# Bacillithiol system protein YtxJ: a helical minibinder at a mixed polar and nonpolar site

## The two chains and the site

The target is the bacterial bacillithiol system protein YtxJ, and the sequence used may be one domain of it: MVDITSVEQAEALISGAKERPLIVFKHSTRCPVSGRAAGEVEAFSRTPEAAGVTLARVLVVEDRPVSLWLAERLQTPHASPQALLVADGKVVWTASHFGVTADAMASALRGLAGKG

The binder is an 89-residue helical minibinder, and the starting design reads: GEENLSEEEYEEAFRRFERIWFEAMVAIVRIMDEPDPEGAIRKMRRVFDEFEEQARDYIDKSEEMREMAREFFSTAAVGIAMLKARAAA

Predicted structure:
């Protein structure tokens, strides 16, 4: 999993999402709700679907300017925890709070492949 | 208005608020796992009301504490909505 700590890095990952889908996980290390979501992201990382995706994380407290920039850049209101699926440079799926589950991420990727 | 605090006063207030906030968030996590969604909704409303009361004296002390409070309220509201959907299914 790639840790995003700069706007330049975030832009490069979004540009790369034209060829390989990107999941961005907005995480708060002090939040128990986000901690549960992080466990779901870890579980997702071990699924077959994860092999075809770039998985990245931004820490919403420590790297707040990058997190807020991502909300503007991807035209998706900020939430934490939040997962965004980026394909072809655009957000095609989001989930926040208790909607961030391994099953939801895997299902979103299968839905993307079915649109092919 | 946001209050101006010494560094020492801010650190003490933040420590107290962070404990209140953390315990409330843990409560939400536990409630979302309960098998009875109607009972869980009642518990969520109590946690919401208790946090609102406990946080009142902190949310004007800094933008950081105000943002953390907004995070709690948003999380609790999403949780209640999900529990209502489970109750209706």

Every structure here is modelled, and every verdict on binding rests on a predicted interface score, not on a measurement.

The starting design meets the target with helix 1 and helix 3. On the target, R30 and C31 lie in a loop that runs into the helical residues P32, V33 and R36. R64 sits in another helix, and H97 and F98 lie in a second loop. The site therefore offers three arginines beside a patch of nonpolar and aromatic surface.

Binder helix 1 covers much of that patch. W21 lies against R30 and C31; F22, M25, V26 and V29 cover P32, with M25 and V29 also reaching V33; I28 and M32 meet F98. D33 forms a salt bridge with R36. From helix 3, E64 pairs with R30 and E67 with R64, while M68 covers R30. T75 touches V33, H97 and F98, V78 meets H97, and M82 meets F98. This design is the first reference.

## The arginine edge and the F98 patch

The first candidate carries F14Y + E67D, one mutation on each contacting helix. It is less likely to bind than the reference, by the model, and is set aside. F14 only grazes the target's R30, whereas Y14 hydrogen-bonds to it. Against that gain, D67 lacks the salt bridge that E67 makes with R64, and E64 and M68 both lose R30. The shorter acid may fall short of R64 in this model, though the two mutations are not separated.

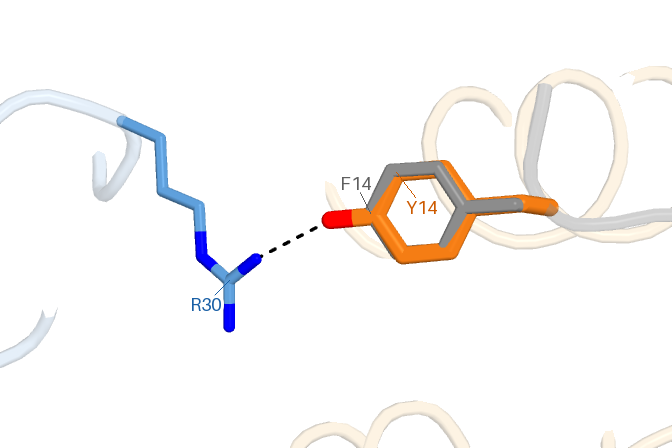
Close-up of F14Y with the target's R30; old side chain gray, new one orange, target residues blue. Throughout, dashed lines are the polar contacts of just the one model drawn; some don't hold up in repeat predictions, and the text doesn't count them.

The next candidate combines I28W + E71S + M82R. The modelled interface deteriorates badly, and the reference stays. In the reference, I28 and M82 both rest against F98, and E71 lightly touches C31 and S80. The variant has no reliably placed complex, so its new contacts cannot be read. A bulkier ring at 28 and a charge at 82 both probably suit the F98 patch poorly, but the result does not say which mutation matters most.

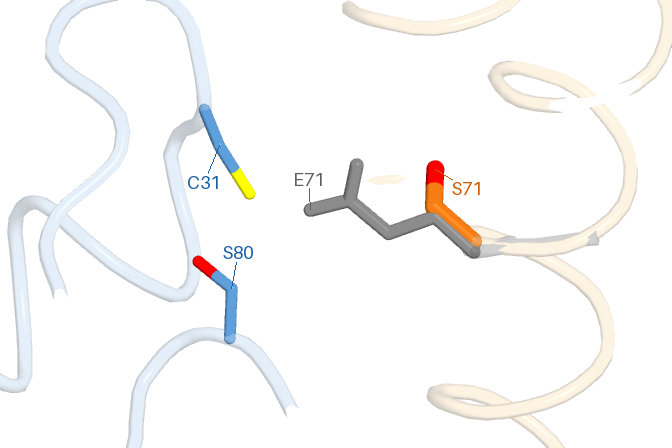
Close-up of E71S, with the variant laid onto the earlier design's pose and the target's C31 and S80 drawn.

V26L + I28Y changes two neighbouring helix 1 positions. This candidate falls far behind in the prediction and is not carried forward. V26 normally covers P32 and I28 covers F98; with the replacements, the model again fails to settle on a dependable arrangement. Both new side chains are larger, so crowding is a plausible reason, shared between them.

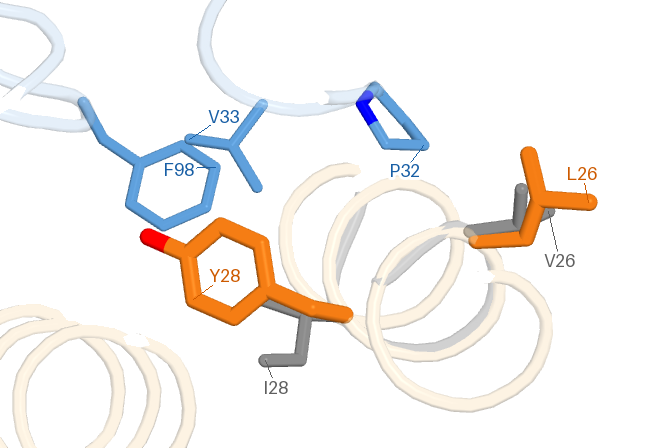
Close-up of V26L and I28Y, with the variant laid onto the earlier design's pose and the target's P32, V33 and F98 drawn.

## Helix 3 beside H97, and the R30 corner

The following candidate brings together F22Y + M65V + V78E. It comes out ahead in the prediction and becomes the new reference. Y22 keeps the contact with P32, and position 65 has no lasting contact before or after. E78 still lies against H97 but adds hydrogen bonds to S96 and H97, while V29 gains F98. The added polarity at 78 may suit this stretch of the target, but the improvement belongs to the set of three.

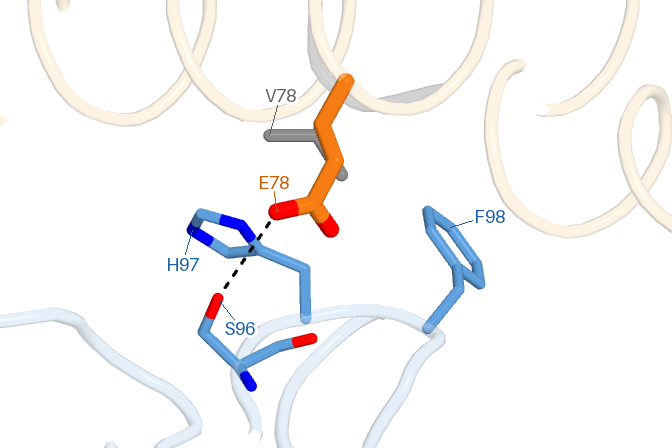
Close-up of V78E with the target's S96, H97 and F98.

E71H is tested alone, in the middle of helix 3. Binding is predicted to be much less likely, so the reference is kept. The side chain of E71 hydrogen-bonds to the backbone of S80; H71 keeps that bond and adds contact with C31. The losses lie around R30, which W21, E64 and M68 all release. Replacing an acid with a bulkier ring, usually neutral or positive, may disturb this positively charged corner.

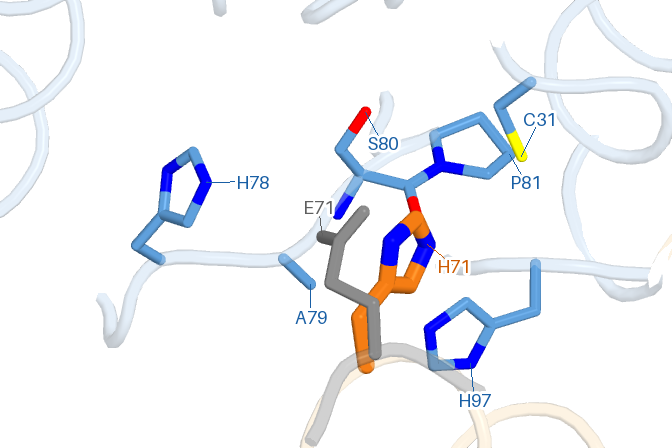
Close-up of E71H with the target's C31, H78, A79, S80, P81 and H97.

E18W, on helix 1, is also a single mutation. By the model, this candidate is less likely to bind, and it is dropped. Both E18 and W18 make only slight contact with R30, and the one listed loss is distant: T75 no longer meets F98. An acid near an arginine is favorable in charge, which tryptophan cannot match, but the contacts themselves explain little here.

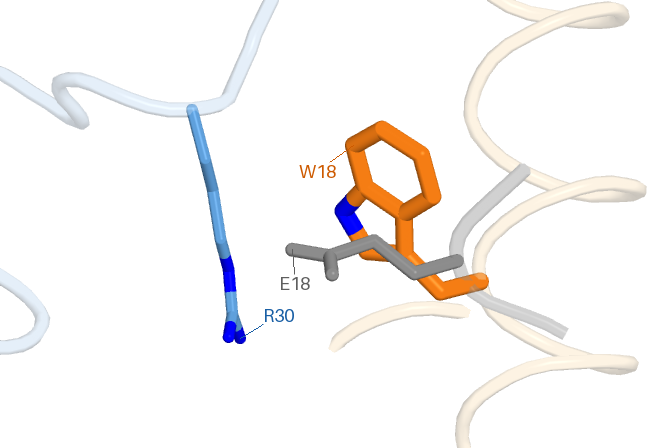
Close-up of E18W with the target's R30.

E78I returns a nonpolar side chain to position 78. The prediction scarcely moves, and the reference remains in place. I78 still covers H97 but gives up the hydrogen bonds to S96 and H97. V29 also loses F98, and D33 loses its salt bridge with R36. Nonpolar cover of H97 perhaps makes up for the missing polar contacts. The result also cautions against crediting E78 alone for the earlier improvement.

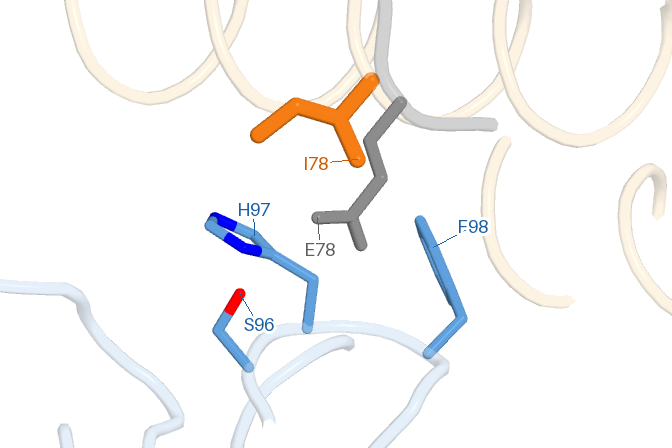
Close-up of E78I with the target's S96, H97 and F98.

## Position 75 and its neighbours across V33

T75S trims one methyl group from helix 3. The modelled interface improves, and this candidate becomes the reference. S75 keeps V33 and H97 but lets go of F98. Elsewhere M25 gains C31, I28 gains V33, and the backbone of V29 hydrogen-bonds to R36. The smaller side chain may let the two surfaces settle together more closely; because the mutation stands alone, the predicted gain can be assigned to it.

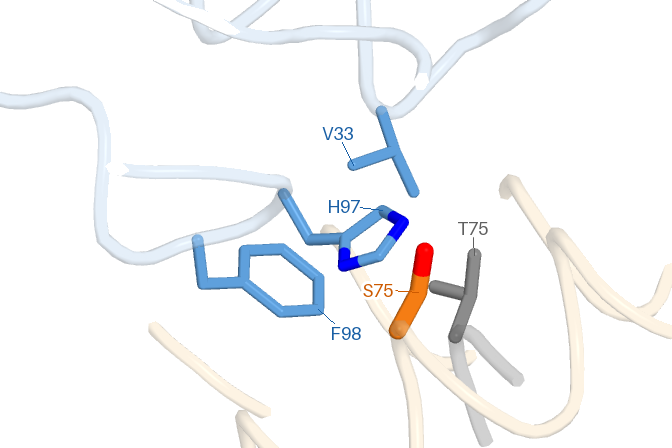
Close-up of T75S with the target's V33, H97 and F98.

The next candidate carries Y22F + M25K + E64L. It ends up far behind in the prediction, and the reference stands. F22 still covers P32, and K25 still touches C31, P32 and V33. L64 cannot form the salt bridge that E64 makes with R30, and W21 and M68 lose R30 as well. Lysine also brings a positive charge to a site already rich in arginine, a likely handicap, though the three effects remain entangled.

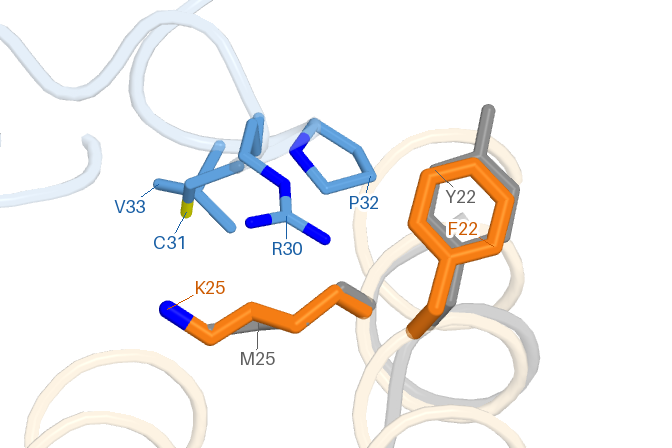
Close-up of M25K and Y22F with the target's R30, C31, P32 and V33.

W21Y + V29F + M68Y places three aromatic side chains at contacting positions. The candidate is much less likely to bind, by the model, and is discarded. In the reference, W21 covers R30 and C31, M68 covers R30, and V29 reaches P32, V33, R36 and F98. None of the replacements has a dependable placement to compare. The larger ring at 29 may not fit among so many neighbours, but no single mutation can be blamed.

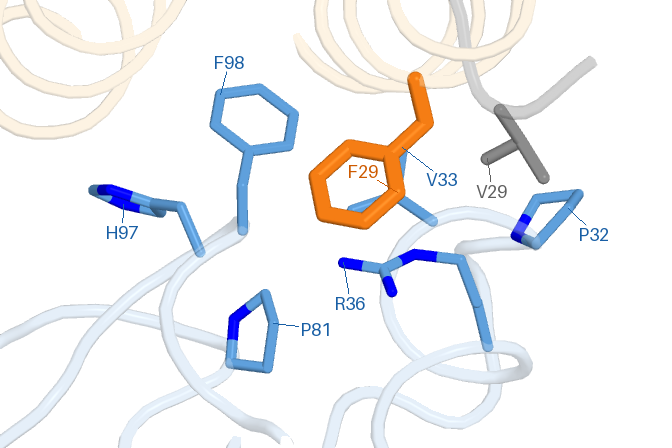
Close-up of V29F with the target's P32, V33, R36, P81, H97 and F98.

Three helix 3 positions change in M68N + S75V + M82D. This candidate comes out behind in the prediction, leaving the reference unchanged. V75 keeps both V33 and H97, but N68 loses R30 and D82 loses F98. On helix 1, M25 releases C31, I28 releases V33, and the V29 backbone loses its hydrogen bond to R36. Swapping two methionines for polar or charged groups probably weakens the nonpolar cover, although S75V may contribute too.

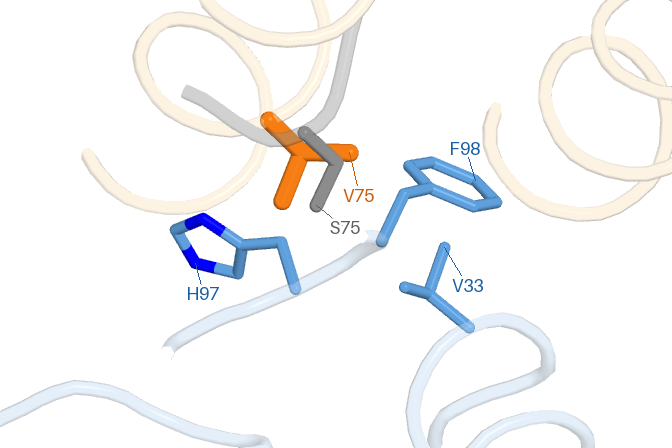
Close-up of S75V with the target's V33, H97 and F98.

## The P32 face and the F98 end

V26F + V29M + E67D alters two helix 1 positions and one acid on helix 3. The modelled interface deteriorates sharply, and the reference is retained. F26 still covers P32, W21 gains P32, and D67 keeps its salt bridge with R64, so aspartate can reach that arginine in some models. M29, however, keeps only P32 and R36, losing V33, F98 and the backbone hydrogen bond. I28 and S75 also leave V33. The binder's R86 no longer sits near the like-charged R36, yet that relief does not rescue the prediction. The larger side chains at 26 and 29 may disrupt the fit.

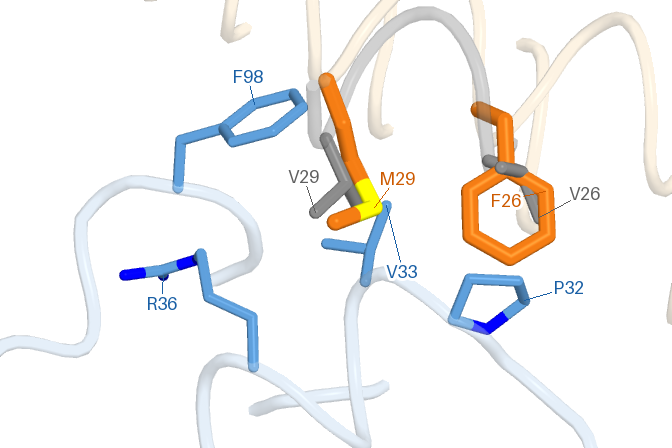
Close-up of V29M and V26F with the target's P32, V33, R36 and F98.

E67Q + S75N + M82T makes three changes along helix 3. It is far less likely to bind, by the model, and goes no further. Q67 replaces the salt bridge to R64 with a hydrogen bond, N75 keeps V33 and H97, and T82 loses F98. The helix 1 contacts from M25 to C31, I28 to V33 and the V29 backbone to R36 also vanish. Losing a full negative charge at 67 and nonpolar reach at 82 could both contribute.

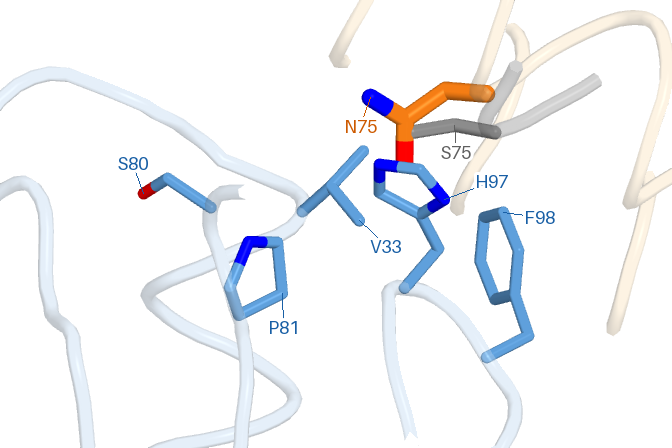
Close-up of S75N with the target's V33, S80, P81, H97 and F98.

M82L is tested by itself at the same F98 contact. The prediction is essentially level, so the reference does not change. L82 rests against F98 just as M82 does, with no other listed contact altered. The two side chains are both nonpolar and similar in size, which probably accounts for the tie.

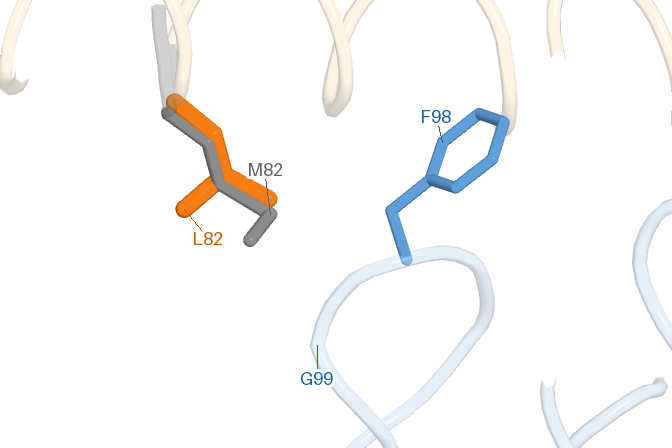
Close-up of M82L with the target's F98 and G99.

F14K + E64V + E78Q reaches from one end of the interface to the other. It neither gains nor loses appreciably in the prediction, and the reference is kept. K14 loses the slight touch on R30, V64 gives up the salt bridge with R30, and M25 leaves C31. In the reference, E78 lies against H97 and its side chain hydrogen-bonds to the backbone of F98. Q78 instead bonds to the backbone of S96, F98 and G99 and lies against F98. These new polar contacts may offset the losses near R30.

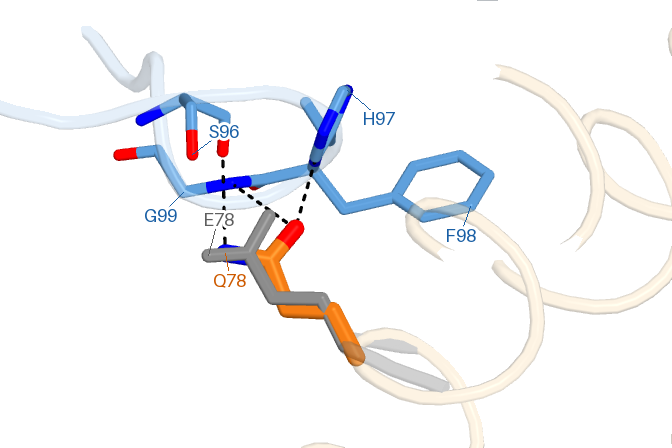
Close-up of E78Q with the target's S96, H97, F98 and G99.

S75P + E78D alters two residues one turn apart on helix 3. The candidate is about as likely to bind as the reference, by the model, and does not replace it. P75 keeps V33 and H97 and adds F98, while D78 hydrogen-bonds to H97 and still lies against it. E71 gains a salt bridge with R30, but the V29 backbone loses R36. R86 also moves out of its unfavorable closeness to R36. Gains and losses appear to balance, although proline within a helix is generally a folding risk.

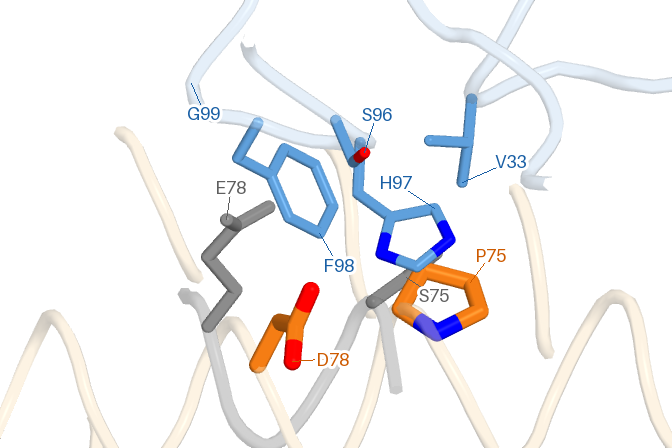
Close-up of S75P and E78D with the target's V33, S96, H97, F98 and G99.

## Small side chains and the W21 contact

M25A + S74G shortens one side chain on each contacting helix. This candidate is predicted more likely to bind and becomes the reference. A25 retains P32 but loses C31 and V33, and G74 touches H97 as lightly as S74 does. The listed contacts therefore do not explain the improvement. Relief of crowding at 25 is possible, but the two mutations are never separated.

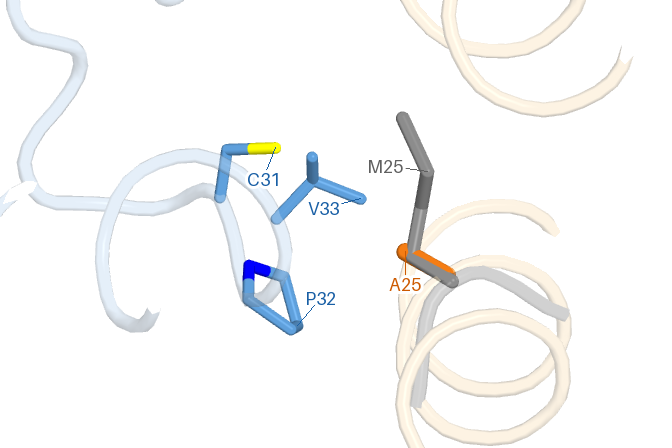
Close-up of M25A with the target's C31, P32 and V33.

W21H replaces the large aromatic residue of helix 1. The candidate comes out behind in the prediction, and the reference stays as it is. H21 keeps C31 but loses R30, and M68 loses R30 too. Histidine's smaller, more polar ring probably gives poorer cover at this corner; since nothing else changes, the predicted loss can be assigned to W21H.

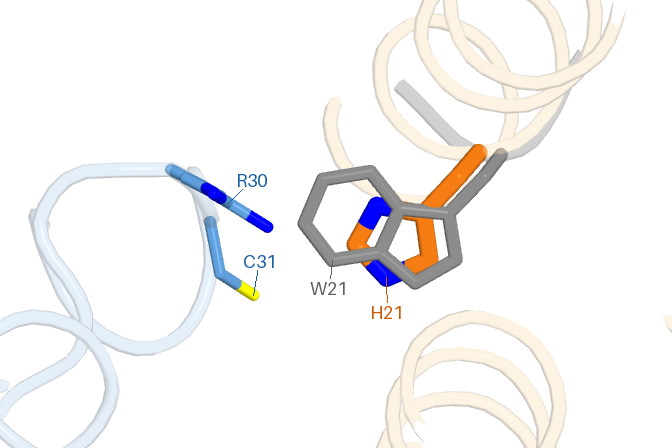
Close-up of W21H with the target's R30 and C31.

## The complete interface

The best design carries F22Y + M65V + V78E + T75S + M25A + S74G, and its modelled interface is far better than that of the starting design: GEENLSEEEYEEAFRRFERIWYEAAVAIVRIMDEPDPEGAIRKMRRVFDEFEEQARDYIDKSEEVREMAREFFGSAAEGIAMLKARAAA

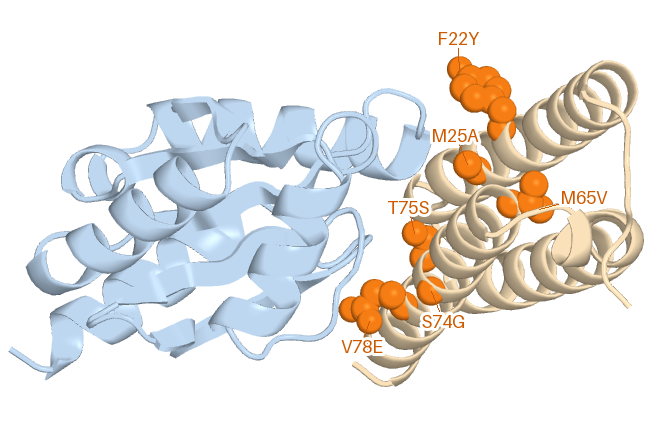
The whole final complex, with the target pale blue, the binder pale orange, and side chains that differ from the start shown as orange spheres.

## What this target wants from a binder

The predictions favor an interface with a nonpolar center and acids at its arginine edges. W21 should stay tryptophan: histidine alone is predicted to be worse, and tyrosine appears only in a losing combination. Around P32, V33 and F98, the compact V26, I28 and V29 are the safer choices, since every larger replacement tried there belongs to a candidate that falls far behind. Alanine at 25 is favored over methionine, with the doubt that S74G arrives with it, and lysine there is best avoided.

On helix 3, position 75 favors a small side chain, with serine clearly ahead of threonine in the prediction. Position 82 needs nonpolar cover for F98: methionine and leucine are equivalent, while arginine, aspartate and threonine occur only in losing sets. M68 likewise looks worth keeping over R30. Position 78 is tolerant, accepting acidic, amide or nonpolar side chains beside H97.

Acids suit the arginines. D33 faces R36 and E67 faces R64, and both replacements tried at 67 sit in losing combinations. E64 pairs with R30, but its value is less certain, because valine there is tolerated in one combination. E18 and E71 are better left alone, as the single mutations E18W and E71H both lower predicted binding. Above all, the predictions advise against bulk in the tight helix 1 contacts and against charge facing F98.